Reshaping a nanobody against a DUF357 protein

Our starting design was a nanobody modeled against the helices of a DUF357 domain-containing protein from Methanoculleus, with CDR1 making most of the contact. Every structure and outcome here was computed, and none has been checked by experiment.

The target: MADRLHEKTTRYERMLSEAITAVETGPDRASLLSEAAEMVVAEARRGHLDGSLHLRNQEYAAALSLFSYGYGWLDAGVRAGLLRVTGRRDLFTV

The starting nanobody: EVQLVESGGGLVRAGGSLRLSCAASLRILHLSLYTVGWFRQDPGKEREFVAAISGNGRRTSYPDSVKGRFTISKDNARNAVYLQMNNLKPEDTAVYYCAVTTRSRISDGLANYWGQGTQVTVSS

Co-folded model of the target and the binder:
Amino acid sequence: MADRLHEKTTRYERMLSEAITAVETGPDRASLLSEAAEMVVAEARRGHLDGSLHLRNQEYAAALSLFSYGYGWLDAGVRAGLLRVTGRRDLFTV
Amino acid sequence: EVQLVESGGGLVRAGGSLRLSCAASLRILHLSLYTVGWFRQDPGKEREFVAAISGNGRRTSYPDSVKGRFTISKDNARNAVYLQMNNLKPEDTAVYYCAVTTRSRISDGLANYWGQGTQVTVSS
Repeated sequence: MADRLHEKTTRYERMLSEAITAVETGPDRASLLSEAAEMVVAEARRGHLDGSLHLRNQEYAAALSLFSYGYGWLDAGVRAGLLRVTGRRDLFTV
Repeated sequence: EVQLVESGGGLVRAGGSLRLSCAASLRILHLSLYTVGWFRQDPGKEREFVAAISGNGRRTSYPDSVKGRFTISKDNARNAVYLQMNNLKPEDTAVYYCAVTTRSRISDGLANYWGQGTQVTVSS
């Protein structure tokens, strides 16, 4: 059980970090849309940062929750049209 | 706890150069994902913004006081951020700190983690 959780948590860390690098904010729009897109990416980064601290402390369930949280923000941003996928479309459900 | 580690400070004569480095002690903390900034502080004064670089390295920012003299750069292979400081002046004497943020811009209030600082002293 712990070995499977550790493996999944490590895999999700990698998936999240790659997803963050694979998106860009969409074409220029009204400043509110641009700010919303930046906030979505900021939340994904926060999930990665906080999750990575838990991962270092071997708190795998907490880390996995935060990596999944960050990933959810990016997926929602892509589905909502706030983010453009620039690679790794396999990481997104669009 | 995540720790940013600055190095490269020291004593240099006015007109000289120094290169500061900022590295994350936690290897999984990929600085390529975050905006990194440099700040400096004299004792008893507020921290002053010096330079910032975006996660992908495409955007940099400097105040007028250092523009043209300081260059921030990023080496993703080494997971490090650098501050090249040229034509140093006595006014550049300070403790220099690196910081990271999850936001697209960095300020004293937006930084998530700070380094311990490295002393830069510029003698006339």

Numbering runs sequentially along each chain, without an antibody scheme, and all changes were to the binder. In CDR1, L26 and I28 lay near target S52, L33 rested against target S17, I20 and H48, and Y34 covered target R45 and L49. From CDR3, T102 met target R45 and Y113 met target L49, while the N-terminus reached target L53 and R56.

We begin with I28H and H30Y, in CDR1. I28 had touched target E13, S52 and L55, while H30 only grazed target E13 and H48. Predicted binding was stronger, and this became the baseline. Both new residues hydrogen-bonded to target E13, Y30 also lay against target S17 and H48, and binder E1 gained a salt bridge to target R56. Giving a carboxylate hydrogen-bond donors plausibly helped, though we cannot divide the credit.

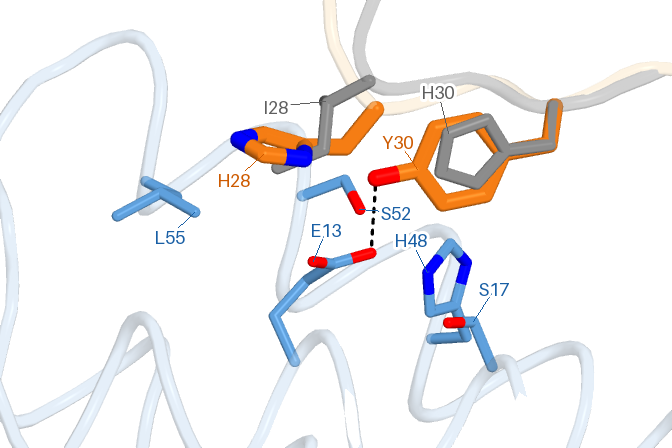
I28H and H30Y near target E13, S17, H48, S52 and L55, with old side chains gray, new ones orange and target residues blue. The close-ups each come from a single predicted structure, whose polar contacts are dashed; only those that persist from model to model count as bonds in the text.

Next came L29F in CDR1, with T102S and Y113R in CDR3. L29 had brushed target L49, T102 had met target R45 and R46, and Y113 had covered target L49 and L53. The mutant ranked worse. F29 leaned on target L49 and R113 formed a salt bridge with target D50, but S102 lost the backbone hydrogen bond to target R45. That loss, with reduced cover of target L53, may have outweighed the gains.

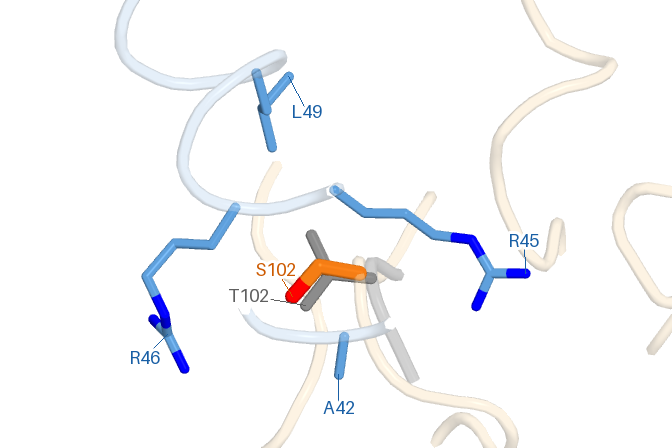
T102S beside target A42, R45, R46 and L49.

Y34F removed a hydroxyl from a residue that hydrogen-bonded to target H48 and the backbone of target R45 and L49. Predicted binding was about the same, so the baseline stayed. F34 lost those bonds but still lay across target R45 and L49, suggesting that the ring mattered more than the hydroxyl.

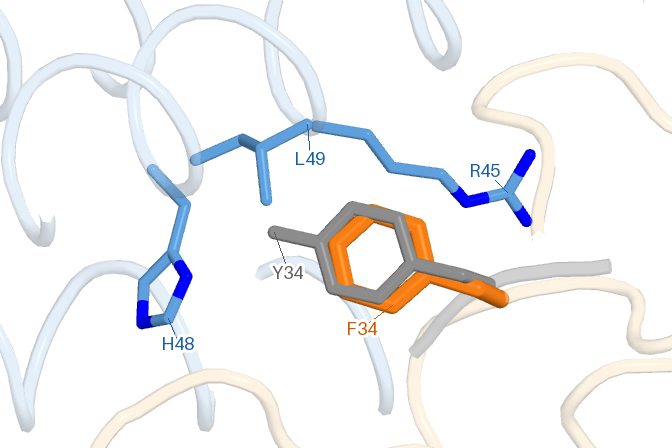
Y34F beside target R45, H48 and L49.

T102V replaced the threonine that rested on target R45 and R46, with a backbone hydrogen bond to the former. This was expected to help, and it was carried forward. Valine kept those contacts. It has threonine's shape with a methyl in place of the hydroxyl, which probably suited the nonpolar stems of the arginines.

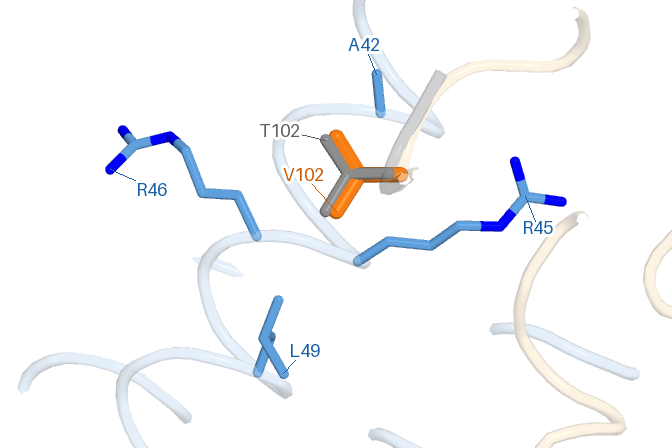
T102V beside target A42, R45, R46 and L49.

N112W and Y113N changed neighboring CDR3 residues that both touched target L49. By the model, this mutant was less likely to bind. W112 reached target L49 and L53, but N113 made no lasting contact, and binder Y34 lost its bond to the backbone of target L49. Apparently a ring at 112 could not make up for losing one at 113.

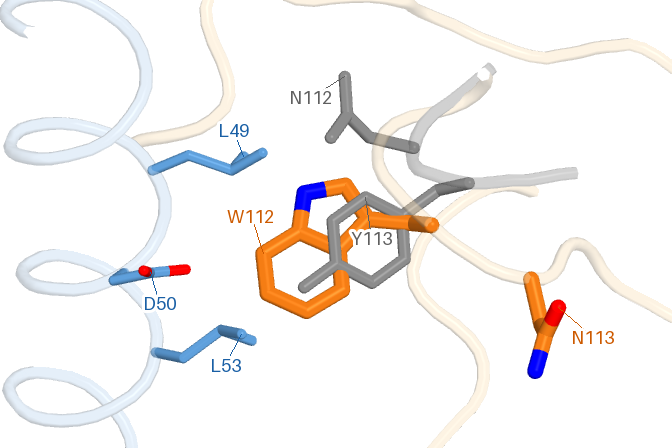
N112W and Y113N near target L49, D50 and L53.

Now consider H28Y, L33I and Y34R together. H28 had bonded to target E13, L33 had nestled against target S17, I20 and H48, and Y34 had spanned target R45 to L49. The mutant ranked far worse. The model could not place it reliably, so there were no contacts to explain why.

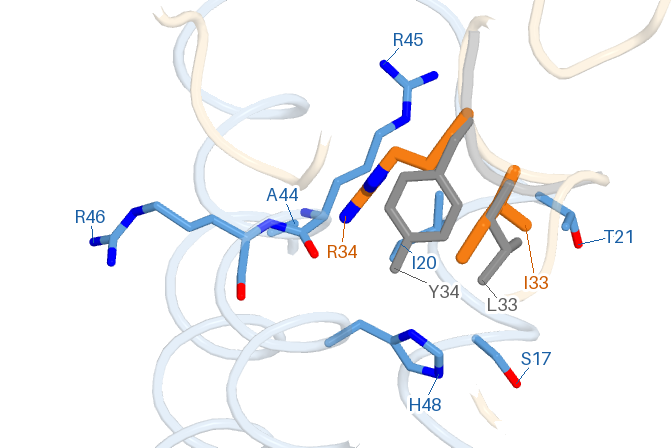
L33I and Y34R, overlaid on the earlier pose, near target S17, I20, R45 and H48.

L33Y, on its own, changed that same leucine, which also made a backbone hydrogen bond to target R45. Predicted binding was much weaker. No dependable pose emerged; perhaps tyrosine was too long or too polar for the space beside target I20.

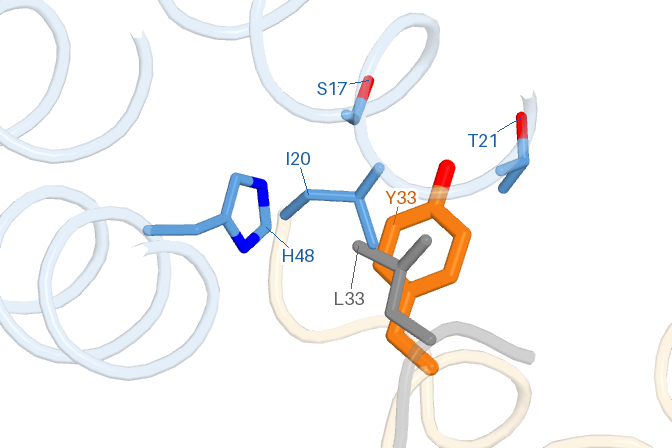
L33Y near target S17, I20, T21 and H48.

With N112P and Y113D we return to the pair touching target L49. These changes were expected to hurt. Neither new residue held a contact, and binder Y34 lost its bond to the backbone of target L49. A short, charged aspartate was probably poor cover for a leucine, and proline may have constrained the loop.

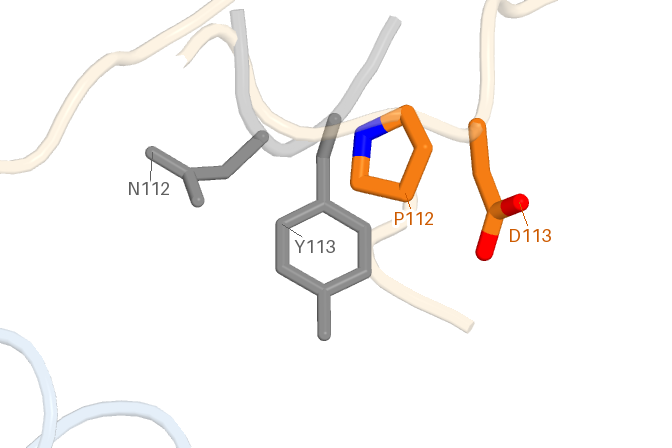
N112P and Y113D, with the old binder overlaid on the new pose and no target residue close enough to draw.

Another mutant combined Y34N, R58S and Y113G. Both tyrosines had touched target L49, and R58, in CDR2, had formed a salt bridge with target E24. It was expected to be a weaker binder. N34 only skimmed target R45, while S58 and G113 made no steady contact. Binder V2 moved against target L49, but that evidently did not replace the lost rings and salt bridge.

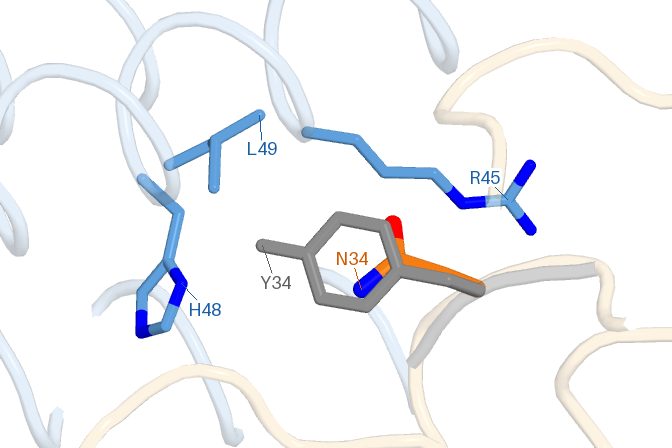
Y34N beside target R45, H48 and L49.

R103P altered a CDR3 arginine only lightly in touch with target M39, A42 and R45. The model found this mutant far less likely to bind and gave no trustworthy pose. Such faint contacts hardly explain that, but proline may have distorted the backbone next to binder V102.

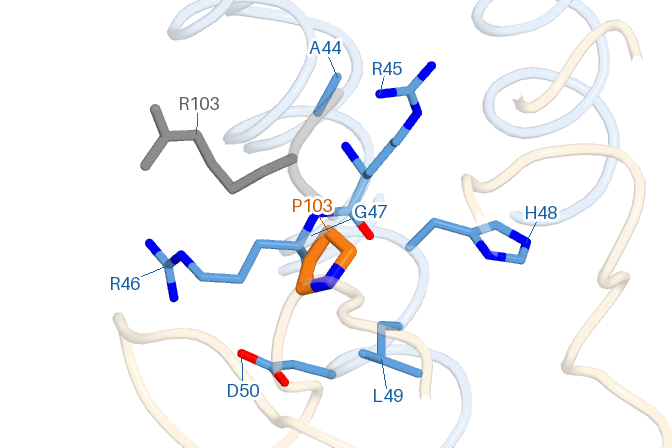
R103P, overlaid on the earlier pose, near target R45, R46, H48 and L49.

Y34I and Y113I swapped both tyrosines on target L49 for branched aliphatic residues. The ranking was far worse. The binder's placement became uncertain, hinting that hydrophobicity alone could not stand in for one or both flat rings.

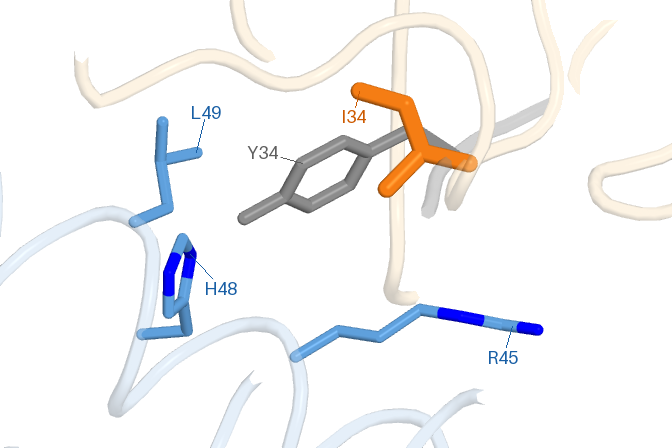
Y34I, overlaid on the earlier pose, near target R45, H48 and L49.

V102L lengthened the side chain lying on target R45 and R46. Predicted binding weakened. Leucine kept the backbone bond and reached target A42, but binder Y34 lost its hold on target H48 and L49. The extra bulk may have nudged CDR1 out of place.

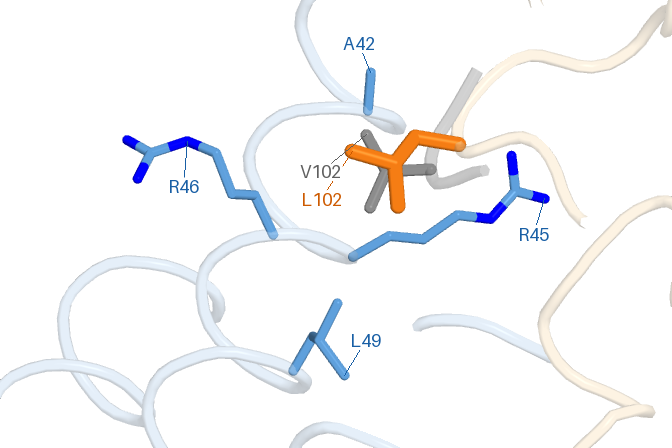
V102L beside target A42, R45, R46 and L49.

Then came T101S, S104D and Y113W, all in CDR3. T101 had made no regular contact, S104 had hydrogen-bonded to target E38, and Y113 had touched target L49. This mutant was expected to be a stronger binder and became the baseline. S101 stayed clear of the target, D104 made a backbone hydrogen bond with target E38 despite their like charges, and W113 covered target L49 and L53. The broader ring is an appealing explanation, but it was not tested alone.

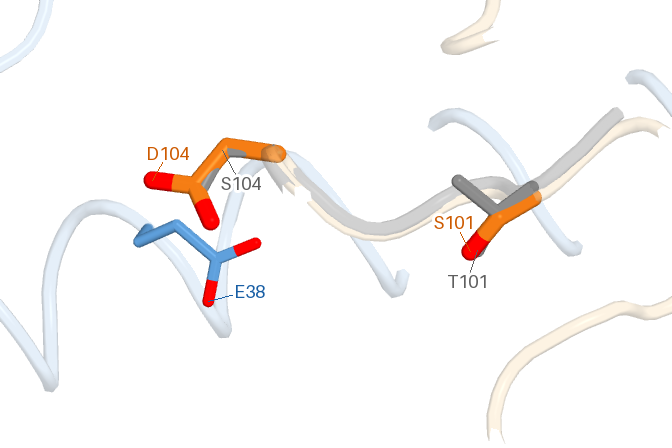
S104D and T101S, with target E38.

L26I changed a CDR1 leucine resting on target S52, L53 and R56. The ranking hardly moved, and leucine was retained. Isoleucine lost touch with target L53 while binder E1 gained a salt bridge to target R56, possibly an even trade.

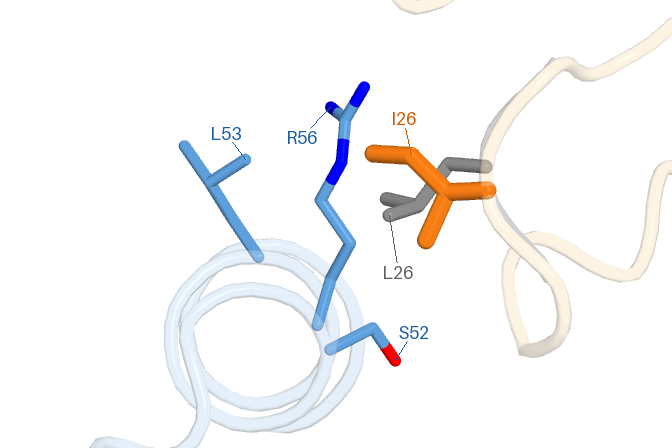
L26I beside target S52, L53 and R56.

Y34P and R59F replaced the tyrosine on target R45, H48 and L49 and a CDR2 arginine close to the like-charged target R29. Predicted binding was far weaker. No reliable pose remained, so any relief of repulsion may have been swamped by losing the aromatic ring at 34 or by proline's effect on CDR1.

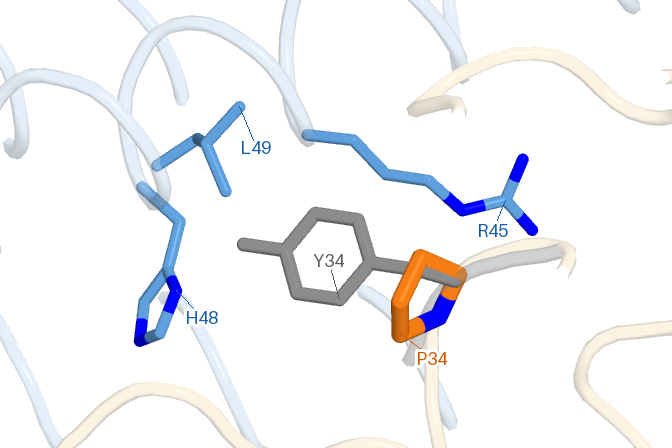
Y34P, overlaid on the earlier pose, near target R45, H48 and L49.

Y30N, L33F and W113Y were made together. Y30 had bonded to target E13, L33 had touched target S17, I20 and H48, and W113 had covered target L49 and L53. This mutant ranked far worse. N30 and Y113 held no contacts, and F33 touched target T21 in place of I20. Weakening several anchors at once probably accounted for the drop.

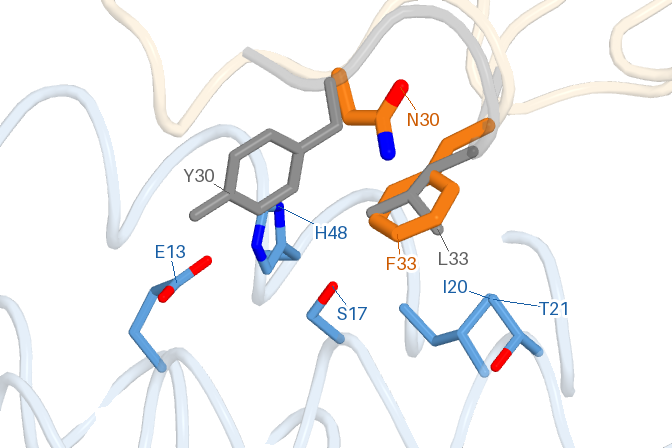
L33F and Y30N near target E13, S17, I20, T21 and H48.

The best design therefore carried I28H, H30Y, T101S, T102V, S104D and Y113W. It ranked far better than the start, and its interface was predicted with confidence.

The final nanobody: EVQLVESGGGLVRAGGSLRLSCAASLRHLYLSLYTVGWFRQDPGKEREFVAAISGNGRRTSYPDSVKGRFTISKDNARNAVYLQMNNLKPEDTAVYYCAVSVRDRISDGLANWWGQGTQVTVSS

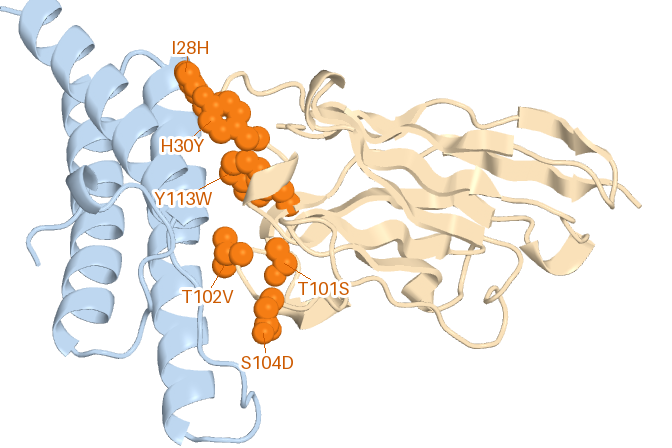
The final complex, with the target pale blue, the binder pale orange and side chains that differ from the start as orange spheres.

So what did this target want? The predictions favored hydrogen-bond donors at binder 28 and 30, facing target E13, and leucine at 33, against target I20 and H48. They favored an aromatic ring at 34, over target R45 and L49, with the hydroxyl optional, and a compact valine at 102. At 113, the best design used tryptophan to span target L49 and L53. It also kept R103, which ended up in a salt bridge with target E38, while 26 accepted leucine or isoleucine.

The predictions argued against tyrosine at 33, extra bulk at 102 and proline at 103. Mutants with a nonaromatic residue at 34 or 113 also consistently ranked worse, although each carried other changes too.